Computed redesign of a minibinder against a VapC family toxin

The target is a type II toxin-antitoxin system VapC family toxin from Actinospica, which may be shown here as a single domain.

Target sequence: MSERKPIGLLDTRTLIDIEDIPDERLPIVSEVCAISMAELMMGVHMARDAADRSARITKLLTVGANFDPLPFGDKATNSFNALVGLTVAIGRNPKPRKNDLMIAATAVANGLPLYTANIDEFKGLESMLEVVEVRRR

Starting binder, 88 residues: SPLKEAVEYMKPRLEGFIKELSKYRSLSRPALKALTAAIKKLLKEIEGETDLAKLERLSEESKQNMAKARAEVQKGQLEDFKRKHGLN

Co-folded model of the target and the binder:
């Protein structure tokens, strides 16, 4: 139905679930950011048992082989400042949203739409950020 | 065209990736050299191509070769670590 966007930044959940998402619902070129890599790394340490840890290590290695993560640089820092300001202005607490806002800031800094299954987390940020809903099956 | 736009985005990413691979020449991995040459050739073919179906195939092959190259770097780094610390 909808034409695929040429490029897009995947949020961390979309990246984790990428093998379960039909290509038609993803951009032609998928990008990932450094924040998502950090979340995957943290997830290895937070694994509940050896089987879970092994699976999380495998995912981290697979992502590392398939992506060159976008950095969190000066433009992303400036975009983050603006996104935090907008979040406060619409009455939301930016603190529990910090990682989501840093991912969004990376998207804004690179002029990319953000792909997420949870568009409500980014509601109110549309003046700065294009959000594309990812639906599974 | 979204595919043409995606390809134009990929060109500088491929160029940057090739430049980054030069930092790993000290790993002395023949497969990495071959993959670097293949990626350079694919970039040249993409630059001259207007057929959307062929561009899609070239784009996918480029992604696959980049993934293989990253895996070769990981292997070389692990082998260097083991050698440096006397591990087998």
């Amino acid at each position: 139905m909808s034409e695929r966007k040429p490029i897009g930044l995947l949020d961390t959940r979309t990246l984790i679930d990428i093998e379960d998402i039909p290509d038609e619902r993803l951009p032609i070129v998928s990008e990932v950011c450094a924040i998502s890599m950090a979340e995957l790394m943290m997830g290895v340490h937070m694994a509940r048992d050896a089987a879970d840890r092994s699976a999380r290590i495998t995912k981290l290695l697979t992502v590392g082989a398939n992506f060159d993560p976008l950095p969190f640089g000066d433009k992303a820092t400036n975009s983050f400042n603006a996104l935090v300001g907008l979040t406060v202005a619409i009455g939301r607490n930016p603190k529990p949203r910090k990682n989501d806002l840093m991912i969004a800031a990376t998207a804004v800094a690179n002029g990319l739409p953000l792909y997420t299954a949870n568009i409500d987390e980014f509601k109110g940020l549309e003046s700065m950020l294009e959000v594309v809903e990812v639906r599974r099956r | 065209s979204p595919l043409k736009e995606a390809v134009e985005y990929m060109k500088p990413r491929l160029e940057g990736f090739i430049k980054e691979l030069s930092k790993y020449r000290s790993l002395s991995r023949p497969a990495l050299k071959a993959l670097t040459a293949a990626i350079k050739k694919l970039l040249k073919e993409i630059e001259g191509e207007t057929d959307l179906a062929k561009l899609e195939r070239l784009s996918e092959e480029s992604k696959q070769n980049m993934a293989k190259a990253r895996a070769e770097v990981q292997k070389g780094q692990l082998e260097d670590f083991k050698r440096k610390h006397g591990l087998n």

Every structure and every effect on binding described here was calculated; none was measured in a laboratory.

1. The first design carried one mutation, R70K, in the binder's third helix. In the starting design, which was the first lead, Arg70 hydrogen-bonded to the backbone of the target's Ala65 and lay against Ala65 and Phe67. With R70K made, recognition of the target was predicted to deteriorate badly, so the starting design remained the lead. The model could not settle on a placement for the variant, so there were no new contacts to read. Lysine keeps the positive charge, so charge alone does not account for the result.

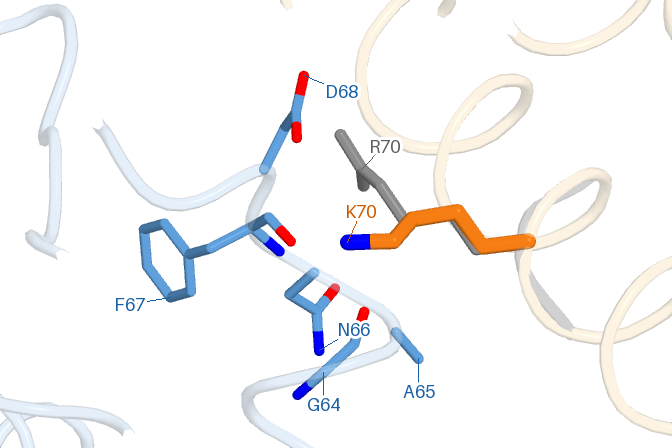
Close-up of R70K laid onto the earlier design's pose, with the old side chain in gray, the new one in orange and the target's Gly64, Ala65, Asn66, Phe67 and Asp68 in blue. Dashes in these pictures mark polar contacts in a single prediction; only those that persist from model to model count as bonds in the text.

2. The second design combined K63F and R70I, both in helix 3. Lys63 had hydrogen-bonded to the backbone of the target's Ile28, while Arg70 made the contacts with Ala65 and Phe67 already described. Set against the current lead, the double variant was predicted to be far inferior, and neither mutation was kept. Again no reliable placement emerged. Both changes replaced a positive, polar side chain with an uncharged, greasy one, which probably cost the hydrogen bonds, but the pair cannot be separated.

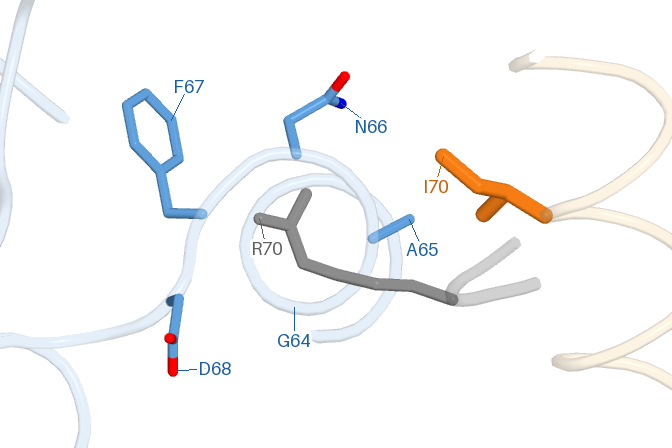
Close-up of R70I laid onto the earlier design's pose, with the target's Gly64, Ala65, Asn66, Phe67 and Asp68.

3. The third design carried F17M, in helix 1. Phe17 had no lasting contact with the target in the current lead. The variant was predicted to bind about as tightly as that lead, which therefore stayed in place without the mutation. Met17 only grazed the target's Asp68, although the binder's Arg70 picked up contacts with Asn66 and Asp68. One apolar side chain had replaced another at a spot with little contact, which probably explains the small effect.

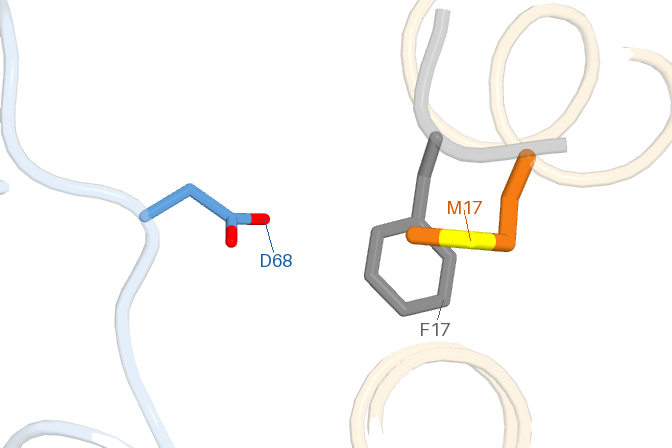
Close-up of F17M beside the target's Asp68.

4. The fourth design paired S59D with R70K, both in helix 3. Ser59 had made no steady contact; Arg70 still held the backbone of Ala65 and touched Phe67. The predicted consequence for binding was a plain enhancement, and the design became the current lead with both mutations. The binder shifted on the target. Lys70 now formed a salt bridge with the target's Asp68, and Asp59 sat against Val29. Elsewhere, the binder's Arg13 paired with Asp68, Glu56 paired with Arg4, and Leu52 reached Ile28, while Leu3 and Lys63 let go of Ile28. The new charge pairs probably helped. R70K alone had looked poor, so its value seems to depend on its partner, but S59D was never tested by itself.

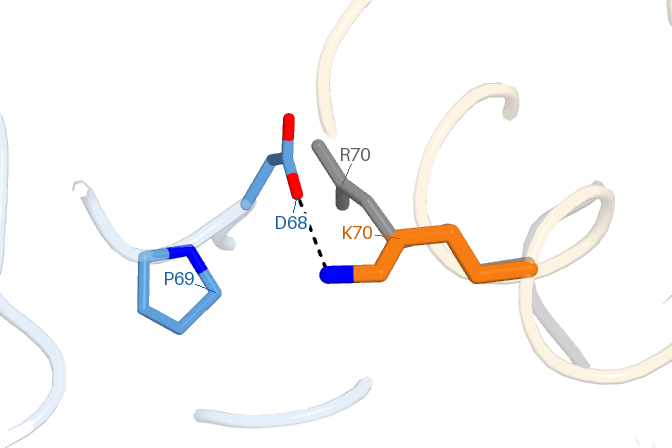
Close-up of R70K in the new pose, with the old binder laid onto it and the target's Asp68 and Pro69 shown.

5. The fifth design combined A6T in helix 1 with L52V in helix 3. Ala6 rested against the target's Pro6 and Ile28, and Leu52 also touched Ile28. After these changes, the binder was predicted to suffer a large loss in affinity relative to the current lead, so neither was carried forward. The variant had no dependable placement. Threonine adds polarity beside an apolar patch and valine is smaller than leucine; either could have weakened the contact around Ile28, and the result does not say which.

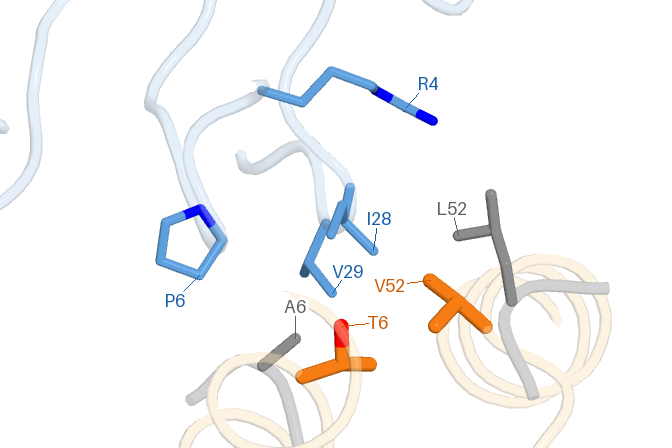
Close-up of A6T and L52V laid onto the earlier design's pose, with the target's Arg4, Pro6, Ile28 and Val29.

6. The sixth design carried E60K, in helix 3. Glu60 had no steady contact with the target. With the mutation made, recognition was predicted to improve greatly, and E60K joined the current lead. Lys60 itself did little more than brush Asn66. The larger changes were nearby: the binder's Lys63 formed a salt bridge with the target's Glu31, and Phe17 settled against Asp68. On the other side of the ledger, Glu20 came close to Asp68, a like charge, and Asp59 lost Val29. Replacing a negative charge with a positive one probably suited a site that includes Glu31 and Asp68, though Lys60's own contact is too slight to explain the size of the gain.

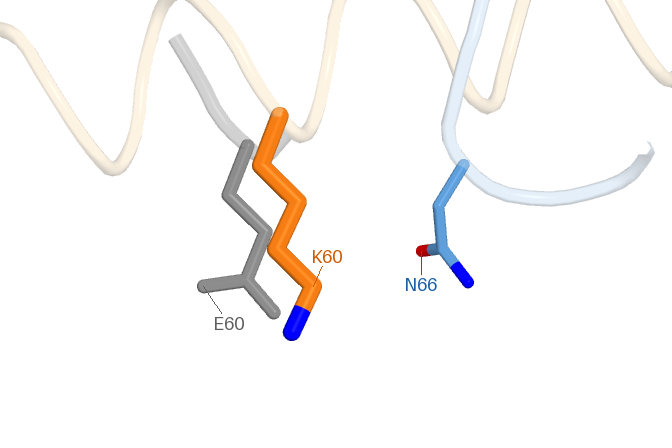
Close-up of E60K beside the target's Asn66.

7. The seventh design carried F17H. By now Phe17 lay against the target's Asp68. Set against the current lead, the variant was predicted to be inferior, and Phe17 was retained. His17 made a hydrogen bond to Asp68, so contact was not lost but changed in kind. The more polar ring may have been a poorer fit than the apolar one, although the contacts do not settle the matter.

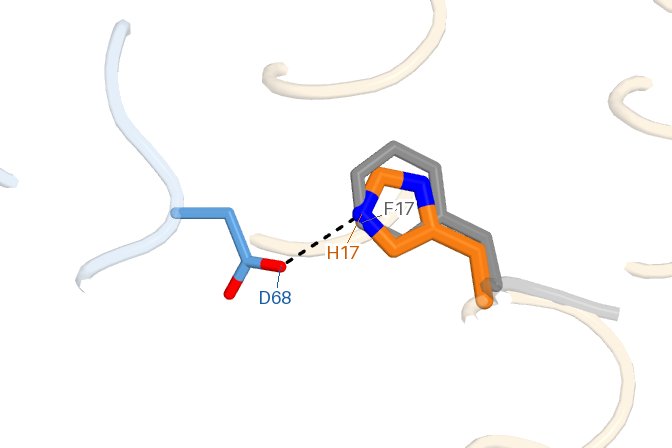
Close-up of F17H beside the target's Asp68.

8. The eighth design carried P2K, at the start of helix 1. Pro2 had lain against the target's Glu3 and Pro6. The variant was predicted to bind much less tightly than the current lead, which kept its proline. Lys2 hydrogen-bonded to the backbone of Arg4 and still touched Pro6, and Asp59 regained Val29. Meanwhile the binder's Ala6 lost both Pro6 and Ile28, and Phe17 lost Asp68. The new polar contact probably did not repay that lost apolar packing.

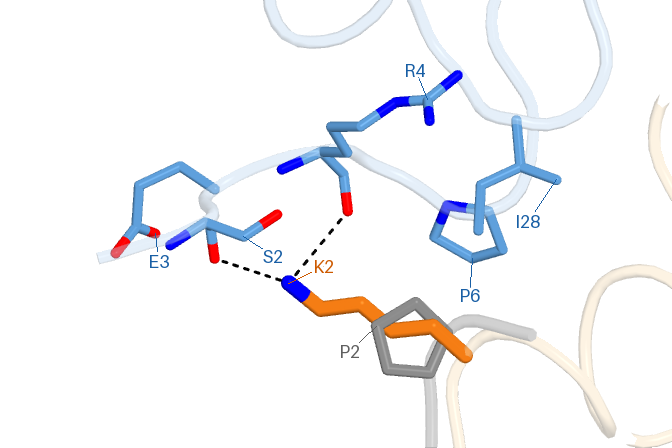
Close-up of P2K with the target's Ser2, Glu3, Arg4, Pro6 and Ile28.

9. The ninth design returned to F17M, now on a lead carrying S59D, E60K and R70K. Phe17 was in contact with the target's Asp68. The predicted effect on binding was a plain enhancement, and F17M became part of the current lead. Met17 kept the contact with Asp68, Asp59 again met Val29, and Glu20 no longer crowded Asp68. Relief of that like-charge approach is a plausible reason for the gain, and would fit the same mutation having made little difference in the starting design, where the clash was absent.

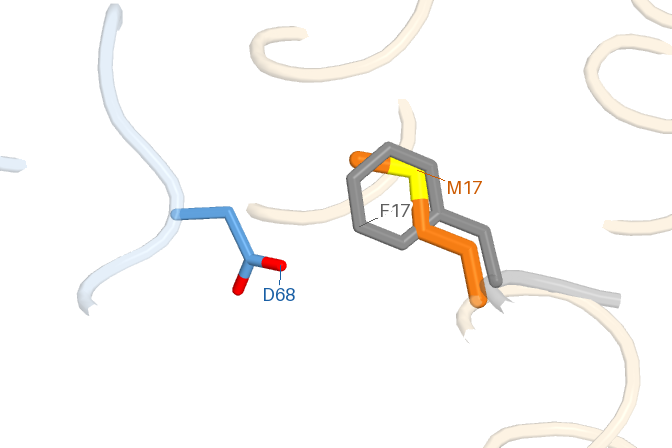
Close-up of F17M beside the target's Asp68.

10. The tenth design combined M17R with Q64K. Met17 lay against the target's Asp68, while Gln64 both touched Asn66 and hydrogen-bonded to it. After the two changes, the binder was predicted to show a large loss in affinity relative to the current lead, and both were dropped. Arg17 did form a salt bridge with Asp68, but Lys64 had no steady contact. In helix 1, Glu5 lost Pro6, Ala6 exchanged Ile28 for Ile7, Tyr9 exchanged Val29 for Leu112, and Met10 gained Ile7. Losing the polar contact with Asn66 may have contributed, but the two mutations cannot be told apart.

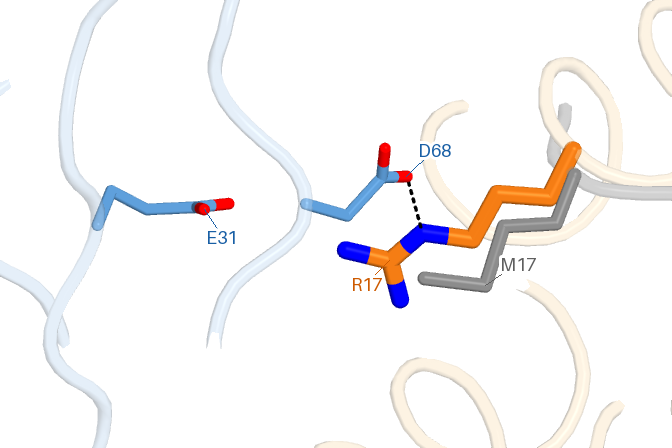
Close-up of M17R with the target's Glu31 and Asp68.

11. The eleventh design carried L3E, in helix 1. The binder's Leu3 made only light contact with the target's Ile28. With the mutation made, recognition was predicted to deteriorate, and Leu3 stayed. The new glutamate had no steady contact. Ala6 lost Pro6 and Ile28, and Asp59 came near Glu31, a like charge; Tyr9 gained Leu112 and Glu56 gained Ile28. A charged side chain was probably unwelcome beside an apolar patch.

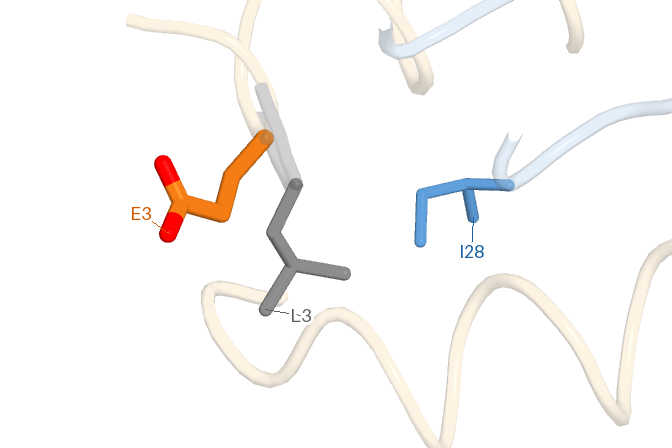
Close-up of L3E beside the target's Ile28.

12. The twelfth design carried Q64A, testing position 64 by itself. Gln64 held the target's Asn66 through a hydrogen bond and direct packing. Set against the current lead, the variant was predicted to be inferior, so the glutamine remained. Ala64 just reached Ala65, and Asp59 lost Val29. Alanine is small and cannot replace glutamine's side-chain hydrogen bond, which probably explains the decline.

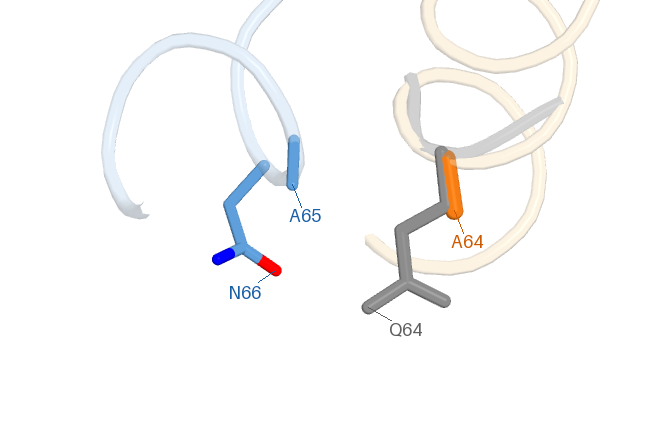
Close-up of Q64A with the target's Ala65 and Asn66.

13. The thirteenth design combined A6I with K70S. Ala6 nestled against the target's Pro6 and Ile28, and Lys70 held Asp68 in a salt bridge. The pair was predicted to bind much less tightly than the current lead and was not kept. Ile6 touched more of the target, adding Ile7 and Val29, and Ser70 hydrogen-bonded to Asp68. Yet Tyr9 and Met10 lost Val29, and Arg13 lost its hydrogen bond to the backbone of Asp68. The bulkier Ile6 may have crowded its neighbors, but the loss of charge at position 70 could also have contributed.

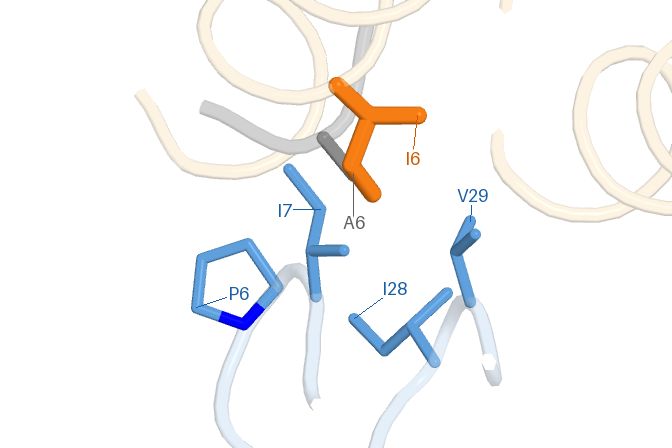
Close-up of A6I with the target's Pro6, Ile7, Ile28 and Val29.

14. The fourteenth design carried M17I. Met17 was in contact with the target's Asp68. The predicted consequence for binding was a severe impairment, and the methionine was kept. Ile17 had no steady contact, Ala6 lost Ile28, and Lys63 lost its salt bridge with Glu31. Isoleucine is apolar too, so its shorter side chain is the likelier problem.

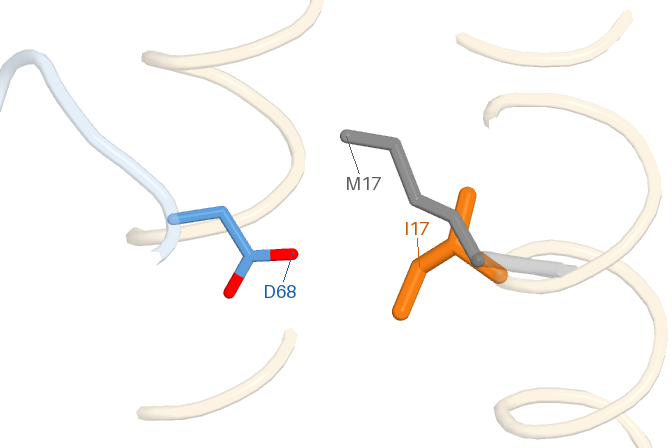
Close-up of M17I beside the target's Asp68.

15. The fifteenth design carried K63E. Lys63 hydrogen-bonded to the backbone of the target's Ser30, formed a salt bridge with Glu31 and lay against Phe67. After the mutation, the binder was predicted to show a large loss in affinity relative to the current lead, which was left unchanged. No trustworthy placement was found. Glutamate would put a negative charge where the lysine had been paired with Glu31, so repulsion is a likely cause.

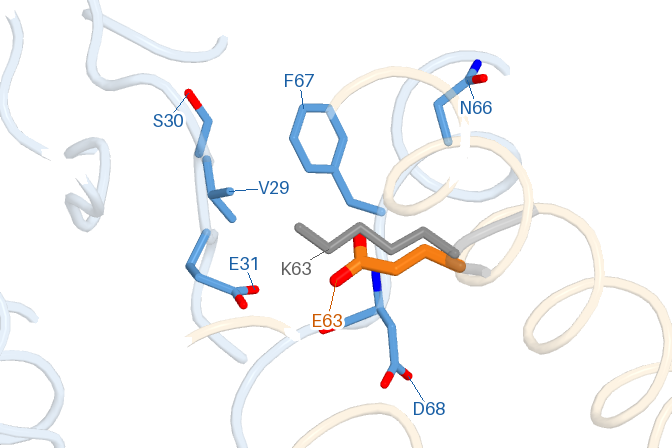
Close-up of K63E laid onto the earlier design's pose, with the target's Val29, Ser30, Glu31, Asn66, Phe67 and Asp68.

16. The sixteenth design carried K63T at the same position, where Lys63 still bridged Ser30, Glu31 and Phe67. With this mutation, recognition was predicted to deteriorate sharply, and Lys63 stayed. Thr63 kept Phe67 and hydrogen-bonded to the backbone of Asn66, but its contacts with Ser30 and Glu31 were gone. An uncharged side chain cannot form the salt bridge, which is probably much of the cost.

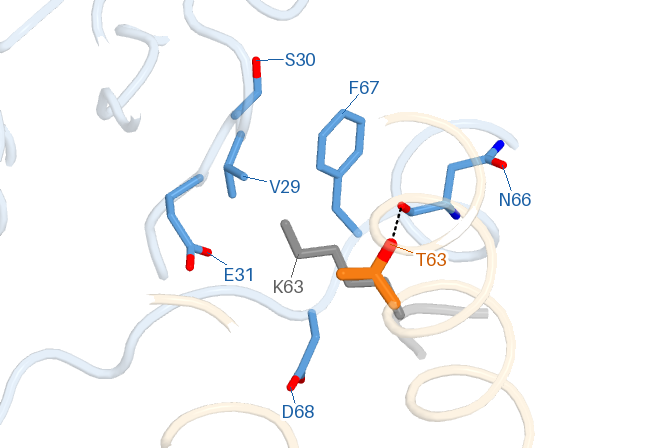
Close-up of K63T with the target's Val29, Ser30, Glu31, Asn66, Phe67 and Asp68.

17. The seventeenth design carried P2I. Pro2 rested against the target's Glu3. Set against the current lead, the variant was predicted to be inferior, and the proline was kept. Ile2 turned to Pro6 and Ile28, an apolar pairing that looks reasonable on paper. The contacts do not explain the decline.

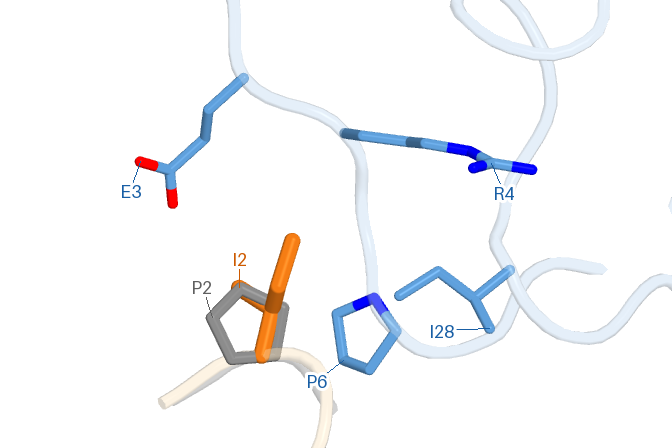
Close-up of P2I with the target's Glu3, Arg4, Pro6 and Ile28.

18. The eighteenth design combined E5V with Y9L, both in helix 1. Glu5 lay against the target's Pro6; Tyr9 touched Ile7, Val29 and Glu31 and hydrogen-bonded to Glu31. The variant was predicted to bind less tightly than the current lead, and neither mutation was adopted. The binder shifted. Val5 lightly met Ile7, Asn110 and Leu112, while Leu9 met Glu31 and Leu70. Ala6 exchanged Pro6 and Ile28 for Ile7, Met10 lost Val29, Arg13 packed against Asp68 and Leu52 against Pro6. Leucine cannot make tyrosine's hydrogen bond, a probable cost, though E5V may share the blame.

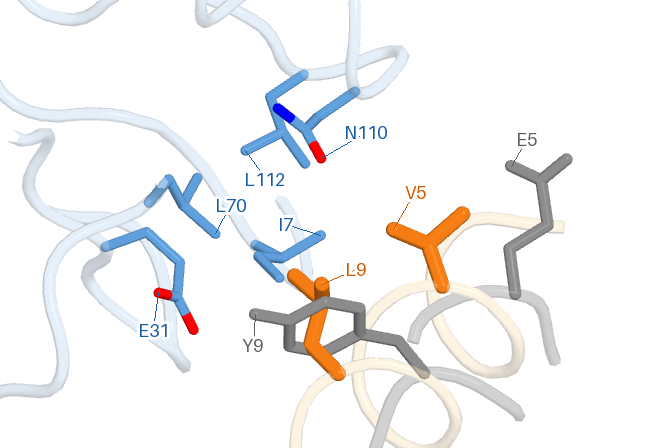
Close-up of Y9L and E5V in the new pose, with the old binder laid onto it and the target's Ile7, Glu31, Leu70, Asn110 and Leu112.

19. The nineteenth design carried K70P. Lys70 formed its salt bridge with the target's Asp68. The predicted effect on binding was an impairment, and the lysine was retained. Pro70 had no steady contact; Tyr9 gained Leu112, but Ala6 lost Ile28. Proline has no charge to offer Asp68, which probably accounts for part of the loss.

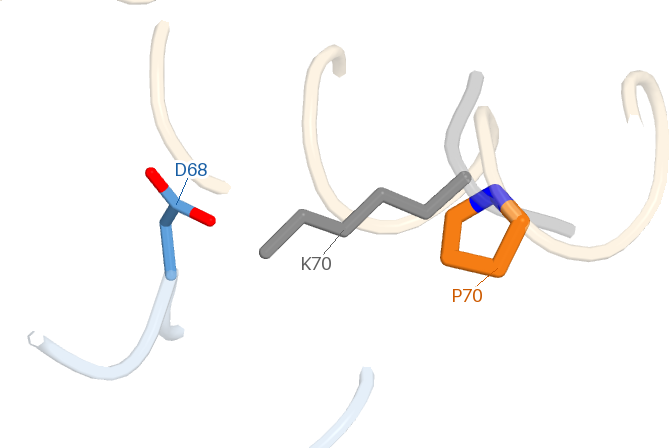
Close-up of K70P beside the target's Asp68.

The best design overall was therefore the lead reached with F17M, carrying F17M, S59D, E60K and R70K. It was predicted to bind far better than the starting design.

Final binder: SPLKEAVEYMKPRLEGMIKELSKYRSLSRPALKALTAAIKKLLKEIEGETDLAKLERLDKESKQNMAKAKAEVQKGQLEDFKRKHGLN

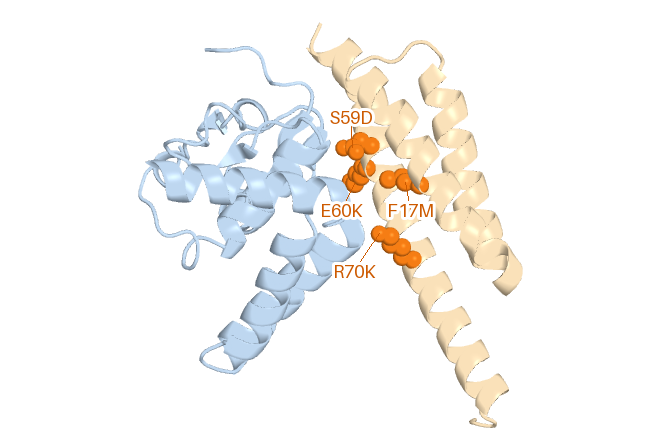
The whole final complex, with the target in pale blue, the binder in pale orange and the side chains that differ from the start as orange spheres.

For this target, the predictions favor a binder that meets the acidic residues Glu31 and Asp68 with positive charge while keeping a close, apolar fit around Pro6, Ile28 and Val29. Lys63 is the clearest case: it serves Ser30, Glu31 and Phe67, and phenylalanine (tested alongside R70I), glutamate and threonine were all much worse there. Lys70 suits Asp68 in the final setting, but R70K failed alone and succeeded only beside S59D, so the two are best considered together. Lysine is favored over glutamate at position 60, for reasons the contacts only partly show.

Position 17 favors methionine, a long apolar side chain against Asp68; histidine and isoleucine fell short, as did arginine in company with Q64K. Position 64 wants glutamine for Asn66. In helix 1, Pro2 and Leu3 are worth keeping, and small Ala6 appears to fit well, although both of its replacements were tested with a second mutation. Tyr9 probably matters for its bond to Glu31, with the same reservation. What the predictions advise against is negative charge facing Glu31, charge beside Ile28, and any new contact bought by disturbing the packing of helix 1.